Substitutions in an antibody Fv against a Streptomyces carrier domain-containing protein

The target is a carrier domain-containing protein from Streptomyces, possibly a single domain of it: MTTATVNIEDLRALIAGALETEPDEVTDTAHFTDELEIDSLMLLEISTRIENAYGIPVDDVVISGVQTLAELHTFLTSRLGGEQSA

The starting Fv, numbered sequentially along each chain, is: VH: QVQLQESGPGLVKPSETLSVTCTVSGGSSSSSYYFLGWIRQPPGKGLEWIGSIGSSGYIRYNPSLKSRVTISVDTSKNQFSLKLSSVTAADTAVYYCARSDLRVNPSDDSSTLVPFAHWGQGTLVTVSS VL: DIQMTQSPSTLSASVGDSVTITCRASQSVSNFLAWYQQKPGKAPKLLIYKASNLESGVPSRFSGSGSGTEFTLTISSLQPDDFATYYCQQYLYTPFTFGQGTKLEIK

Every structure and binding outcome here is computed, not measured.

The first mutant combines heavy-chain L113R in CDR-H3 with light-chain F32W in CDR-L1 and F96L in CDR-L3. Binding-wise, it is predicted to be greatly impaired, so the starting design stays. Originally, heavy-chain L113 makes a backbone hydrogen bond with target A53 and rests against Y54, while light-chain F32 and F96 touch target A53 and N52, respectively. The mutant cannot be placed reliably on the target, so contacts cannot explain the loss.

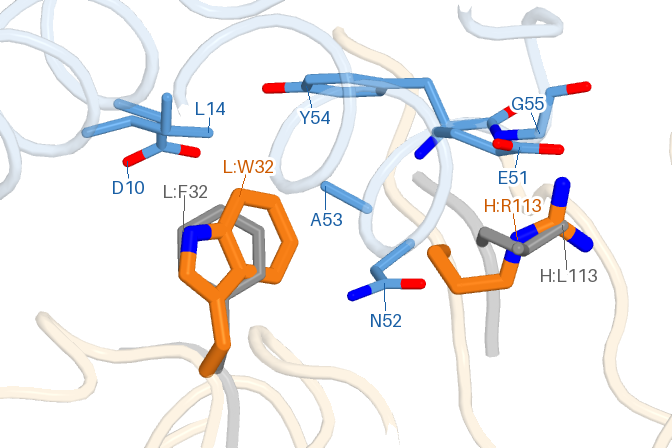
Heavy-chain L113R and light-chain F32W are shown near target D10, A53 and Y54, with old side chains gray, new ones orange and target residues blue. Dashes in these pictures mark polar contacts in a single prediction; the discussion ignores those that don't recur across predictions.

Under heavy-chain Y33F in CDR-H1, heavy-chain L113M and light-chain T94I in CDR-L3, the predicted interface becomes neither stronger nor weaker, and the starting design stays. Phenylalanine keeps the tyrosine's contacts around target G55 to P57, methionine keeps the backbone bond to target A53, and isoleucine, like threonine, only grazes the target. Similar shapes appear to do similar jobs.

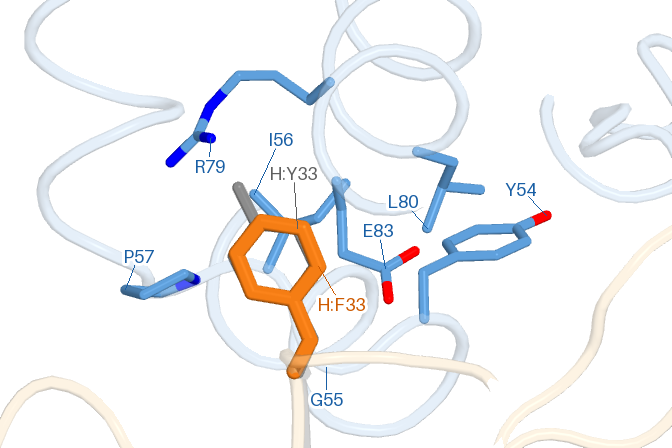
Heavy-chain Y33F is shown with target G55, I56, P57 and R79.

Heavy-chain S111A, in CDR-H3, is predicted to be strongly affinity-enhancing and gives the best design so far. Both serine and alanine bond to target T5 backbone to backbone, which needs no hydroxyl. Elsewhere, heavy-chain Y58, V104 and L113 gain contacts with target D59, A4 and G55, while others, including the bond from heavy-chain D108 to target N7, disappear. Alanine may let the loop settle differently, though its own contacts do not explain so large a gain.

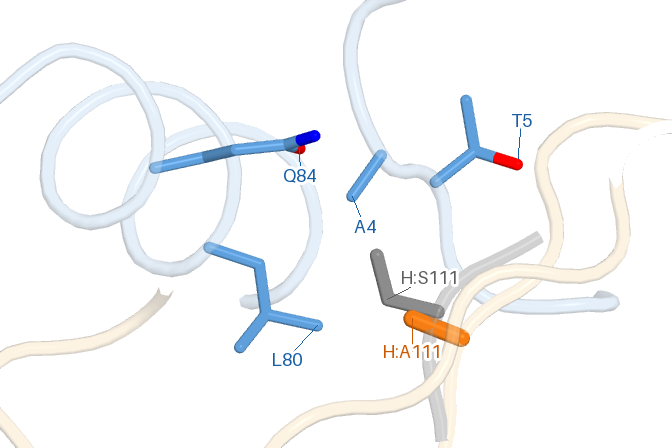
Heavy-chain S111A is shown with target A4 and T5.

If heavy-chain A111R and L113E and light-chain F32M are applied to this design, binding is expected to go down sharply, so none is kept. The backbone bonds to target T5 and A53 vanish as the antibody adopts a different pose. There the arginine pairs with target E9 and D24, while the glutamate lies near the like-charged target D28. The original site may accommodate these charged side chains poorly.

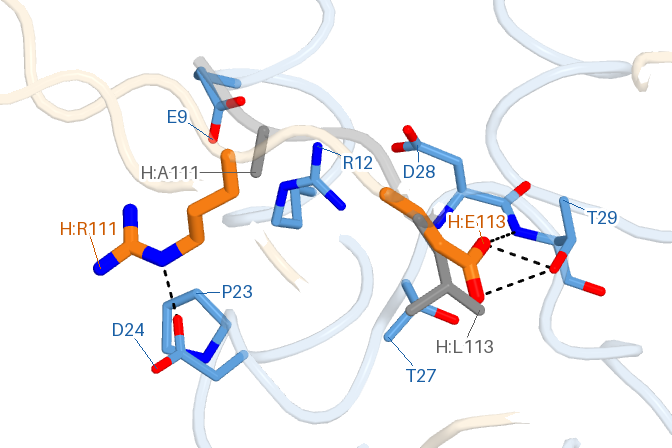
Heavy-chain L113E and A111R are shown with target E9, D24 and D28, with the old binder laid onto the new pose.

Binding-wise, the mutant with heavy-chain Y58H in CDR-H2 and heavy-chain L113Y is predicted to be greatly impaired, and it is dropped. Histidine loses the hydrogen bond to target D59, and heavy-chain R60 loses its salt bridge to target E51. The new tyrosine keeps leucine's contacts and reaches target L80, but its bulk may disturb neighboring interactions.

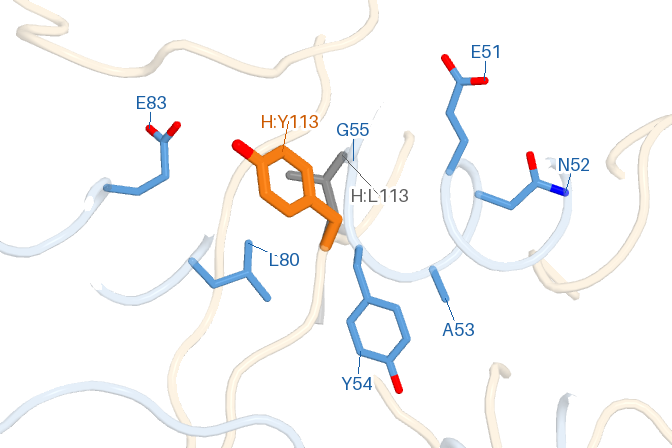
Heavy-chain L113Y is shown with target A53, Y54, G55 and L80.

Under heavy-chain G54A in CDR-H2 and light-chain Y93G and F96L in CDR-L3, the modelled interface becomes stronger, and all three join the best design so far. Alanine only brushes target E51, and the removed light-chain rings give up their contacts with target R49 and N52. Light-chain T94 gains a hydrogen bond to target N52, although heavy-chain Y58 loses its bond to target D59. Smaller side chains may help CDR-L3 settle, but no single substitution can take the credit.

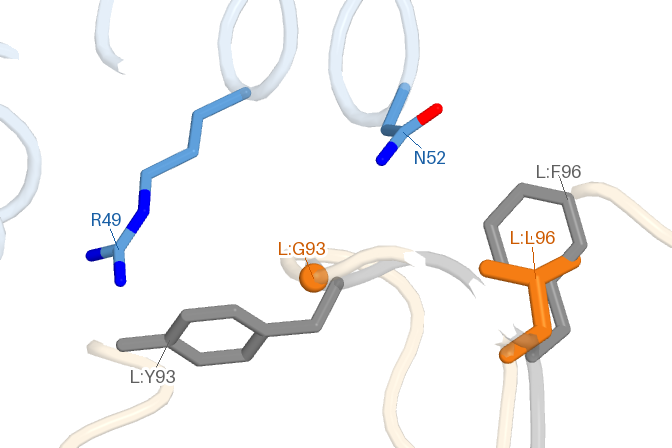
Light-chain Y93G and F96L are shown with target R49 and N52.

The mutant carrying heavy-chain S32K in CDR-H1, heavy-chain L113F and light-chain Y91Q in CDR-L3 is predicted to be affinity-lowering and is set aside. Serine's hydrogen bonds to target E83 give way to simple contact, with no salt bridge despite lysine's charge. Glutamine makes less contact with target A53 than tyrosine does, while phenylalanine preserves leucine's interactions. The weakened contacts plausibly contribute to the decline.

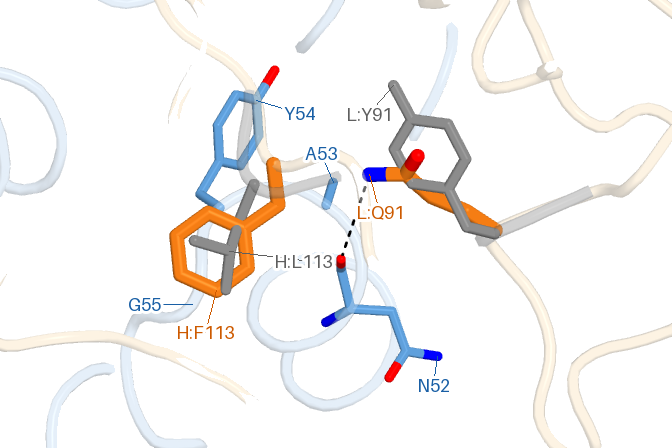
Heavy-chain L113F and light-chain Y91Q are shown with target N52 through G55.

If light-chain T94I is applied alone, computed binding stays flat, and threonine remains. Isoleucine trades the hydrogen bond to target N52 for nonpolar contact, while heavy-chain Y33 and light-chain F32 pick up target L80 and L14. That bond therefore seems replaceable.

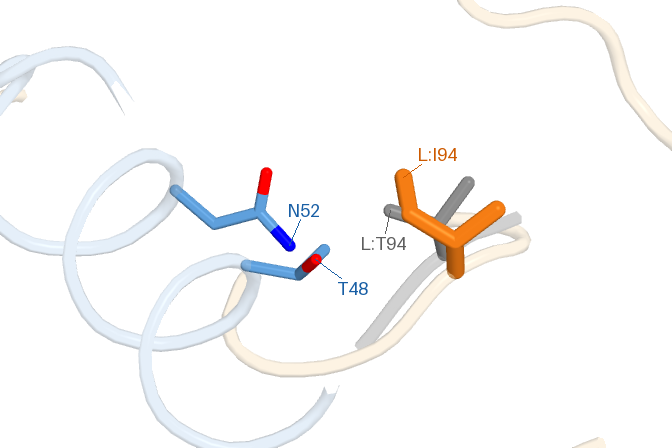
Light-chain T94I is shown with target T48 and N52.

Binding-wise, the mutant with heavy-chain F35W, A54K and L102Y, one in each heavy-chain CDR, is predicted to be essentially unchanged and is not kept. Lysine forms a salt bridge with target E51, and tyrosine bonds to the backbone of target Y54, where their predecessors hardly reach the target. However, tryptophan loses phenylalanine's contact with target N52, and heavy-chain V104 leaves target A4. Gains and losses may cancel.

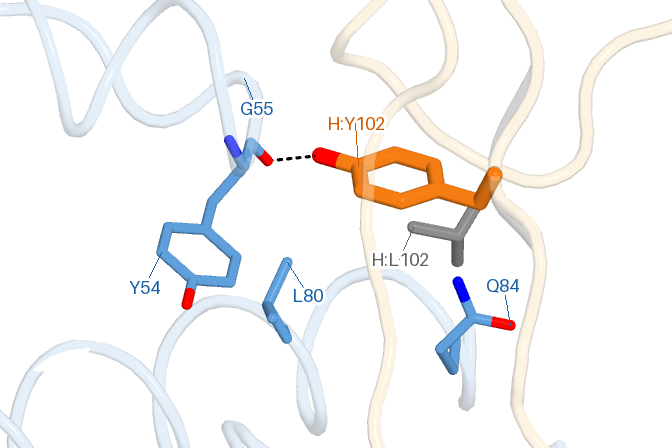
Heavy-chain L102Y is shown with target Y54, L80 and Q84.

Under heavy-chain Y33F and R60K, the latter in CDR-H2, the predicted interface is neither stronger nor weaker, so neither is carried forward. The ring still lies along target G55 to P57. Lysine keeps arginine's hydrogen bond to target N52 but loses the salt bridge to E51, suggesting that this charge pair is not essential.

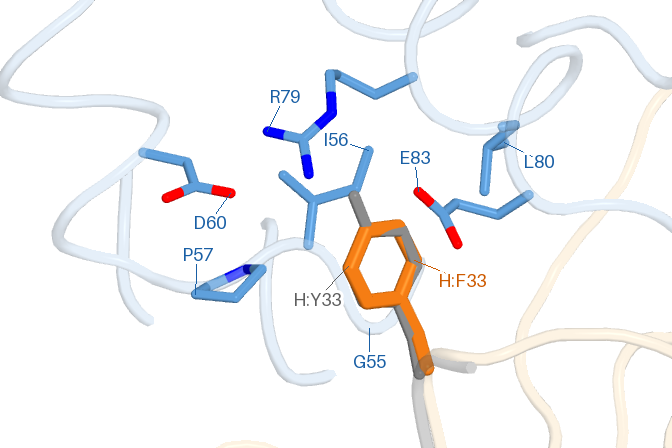
Heavy-chain Y33F is shown with target G55, P57, R79 and E83.

Heavy-chain F35R in CDR-H1 together with light-chain N31S in CDR-L1 is predicted to be affinity-enhancing, giving a new best design so far. Where phenylalanine simply leans on target E51 and N52, arginine hydrogen-bonds to their backbone, a natural role for a long side chain rich in donors. Serine keeps asparagine's bond to target D10, and neighboring light-chain S30 now bonds to that residue's backbone and touches target A13. Either substitution, or both, could supply the gain.

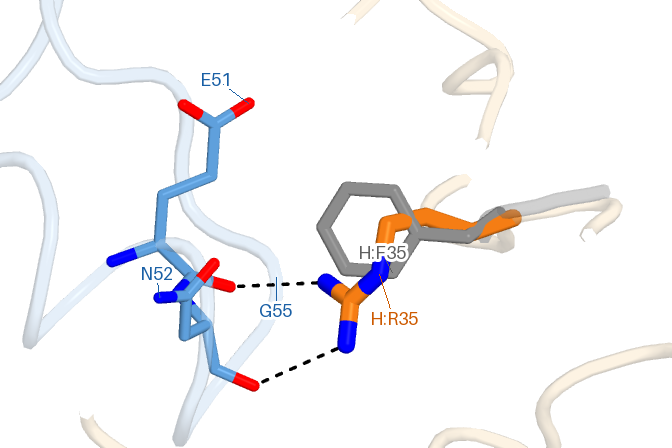
Heavy-chain F35R is shown with target E51, N52 and G55.

If heavy-chain V104A in CDR-H3 and light-chain S30E in CDR-L1 are applied, binding is expected to go down, and both are discarded. Alanine loses valine's contact with target A4. Glutamate reaches target L14, but replaces serine's bond to target D10 with a nearby negative charge, and light-chain S31 and F32 also lose hold of that aspartate. Repulsion is a likely contributor.

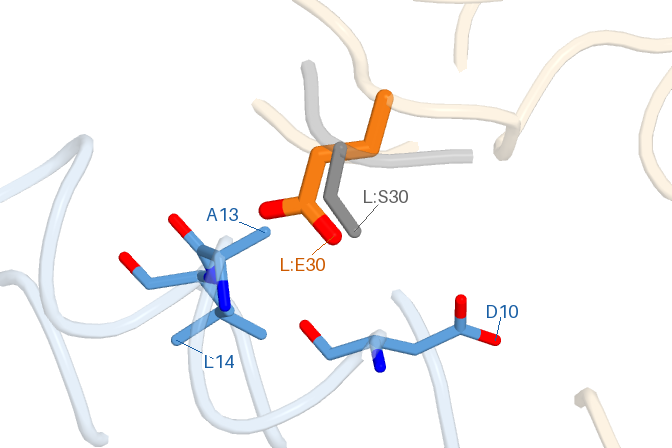
Light-chain S30E is shown with target D10, A13 and L14.

Binding-wise, the mutant with heavy-chain S31H in CDR-H1 and S110Y in CDR-H3 is modelled as about unchanged and is not adopted. Histidine, like serine, only skims target E83. Tyrosine lies along target T5, V6 and N7, where serine makes little contact, so covering more of this stretch does not appear sufficient to help.

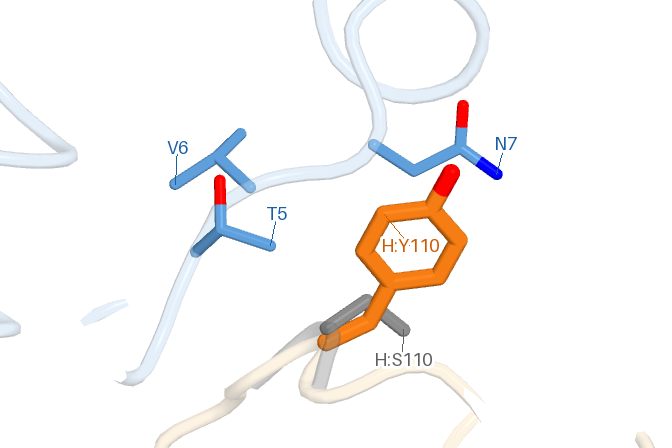
Heavy-chain S110Y is shown with target T5, V6 and N7.

Under heavy-chain S32Y and A54H, the computed interface is about as strong as before, and the best design so far stands. Tyrosine gives up serine's hydrogen bonds to target E83. Histidine reaches further than alanine, touching target E51 and P57 and bonding to the backbone of G55, which may offset that loss.

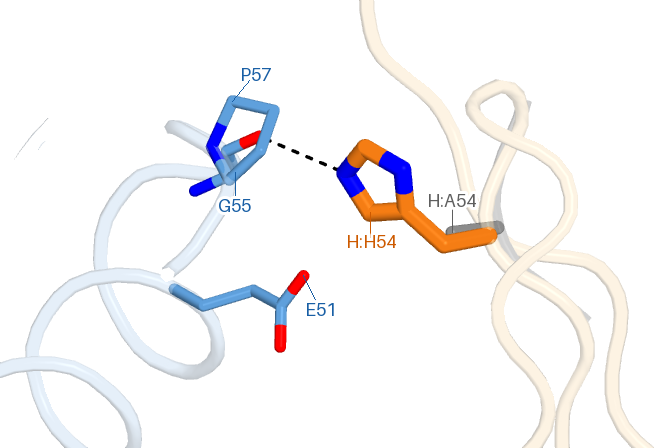
Heavy-chain A54H is shown with target E51, G55 and P57.

Heavy-chain Y33T is predicted to be affinity-preserving, and tyrosine stays. Threonine loses the contacts with target I56, P57 and R79, but still touches target G55 and hydrogen-bonds to E83. Despite its broad footprint, the ring seems replaceable by a small polar side chain.

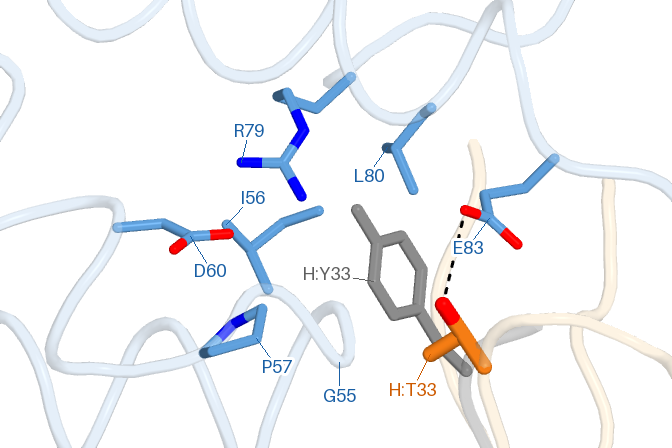
Heavy-chain Y33T is shown with target G55, P57, R79 and E83.

If heavy-chain S31N and light-chain F32L are applied, predicted binding goes down, so neither is kept. Asparagine adds a bond to the backbone of target Q84. Leucine retains target A53 but loses phenylalanine's contacts with D10 and Y54, and light-chain S30 disengages from target D10 and A13. The ring may help seat CDR-L1 across these helical residues.

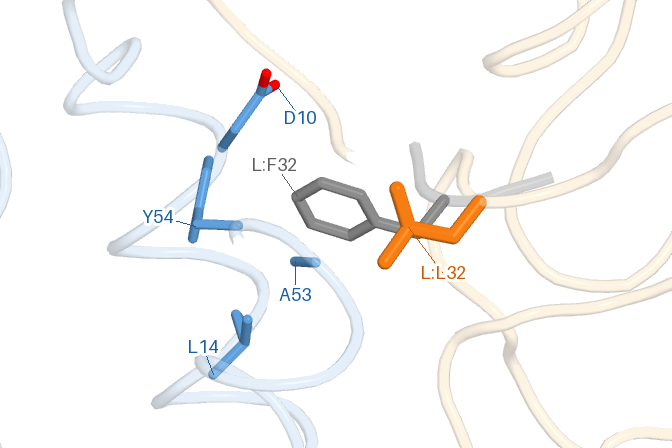
Light-chain F32L is shown with target D10, A53 and Y54.

The best design overall is predicted to bind far better than the start. It carries heavy-chain F35R, G54A and S111A and light-chain N31S, Y93G and F96L: VH: QVQLQESGPGLVKPSETLSVTCTVSGGSSSSSYYRLGWIRQPPGKGLEWIGSIASSGYIRYNPSLKSRVTISVDTSKNQFSLKLSSVTAADTAVYYCARSDLRVNPSDDSATLVPFAHWGQGTLVTVSS VL: DIQMTQSPSTLSASVGDSVTITCRASQSVSSFLAWYQQKPGKAPKLLIYKASNLESGVPSRFSGSGSGTEFTLTISSLQPDDFATYYCQQYLGTPLTFGQGTKLEIK

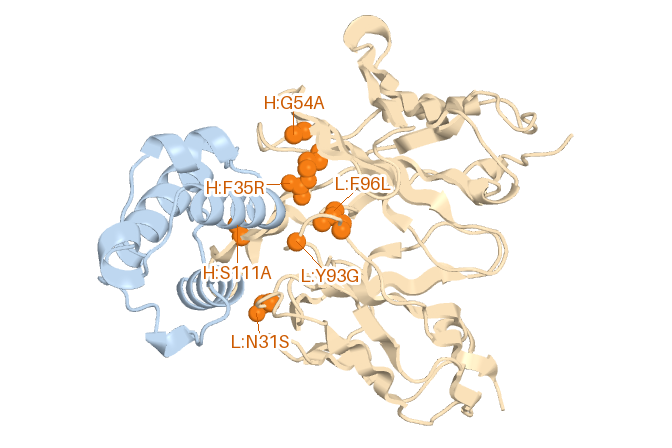
The final complex is shown with the target pale blue, the binder pale orange and side chains that differ from the start as orange spheres.

Against this target, the predictions favor a binder that hydrogen-bonds to exposed backbone. Heavy-chain positions 109 and 111 pair with target T5, and alanine at 111 is the only substitution shown to help on its own. Heavy-chain 113 pairs with target A53 and suits leucine or methionine. Heavy-chain R35, favored alongside light-chain S31, reaches the backbone of target E51 and N52.

On the light chain, the predictions favor small hydrogen-bonding side chains at 30 and 31 facing target D10, whose charge is met by the unvaried light-chain K50. They also favor keeping light-chain F32 and Y91 against target A53, with smaller residues at light-chain 93 and 96 in company with heavy-chain A54. Heavy-chain 33 and light-chain 94 tolerate some variation.

The predictions disfavor a negative charge beside target D10, charged or aromatic residues at heavy-chain 113, and replacement of light-chain F32, although each warning comes from mutants with several substitutions.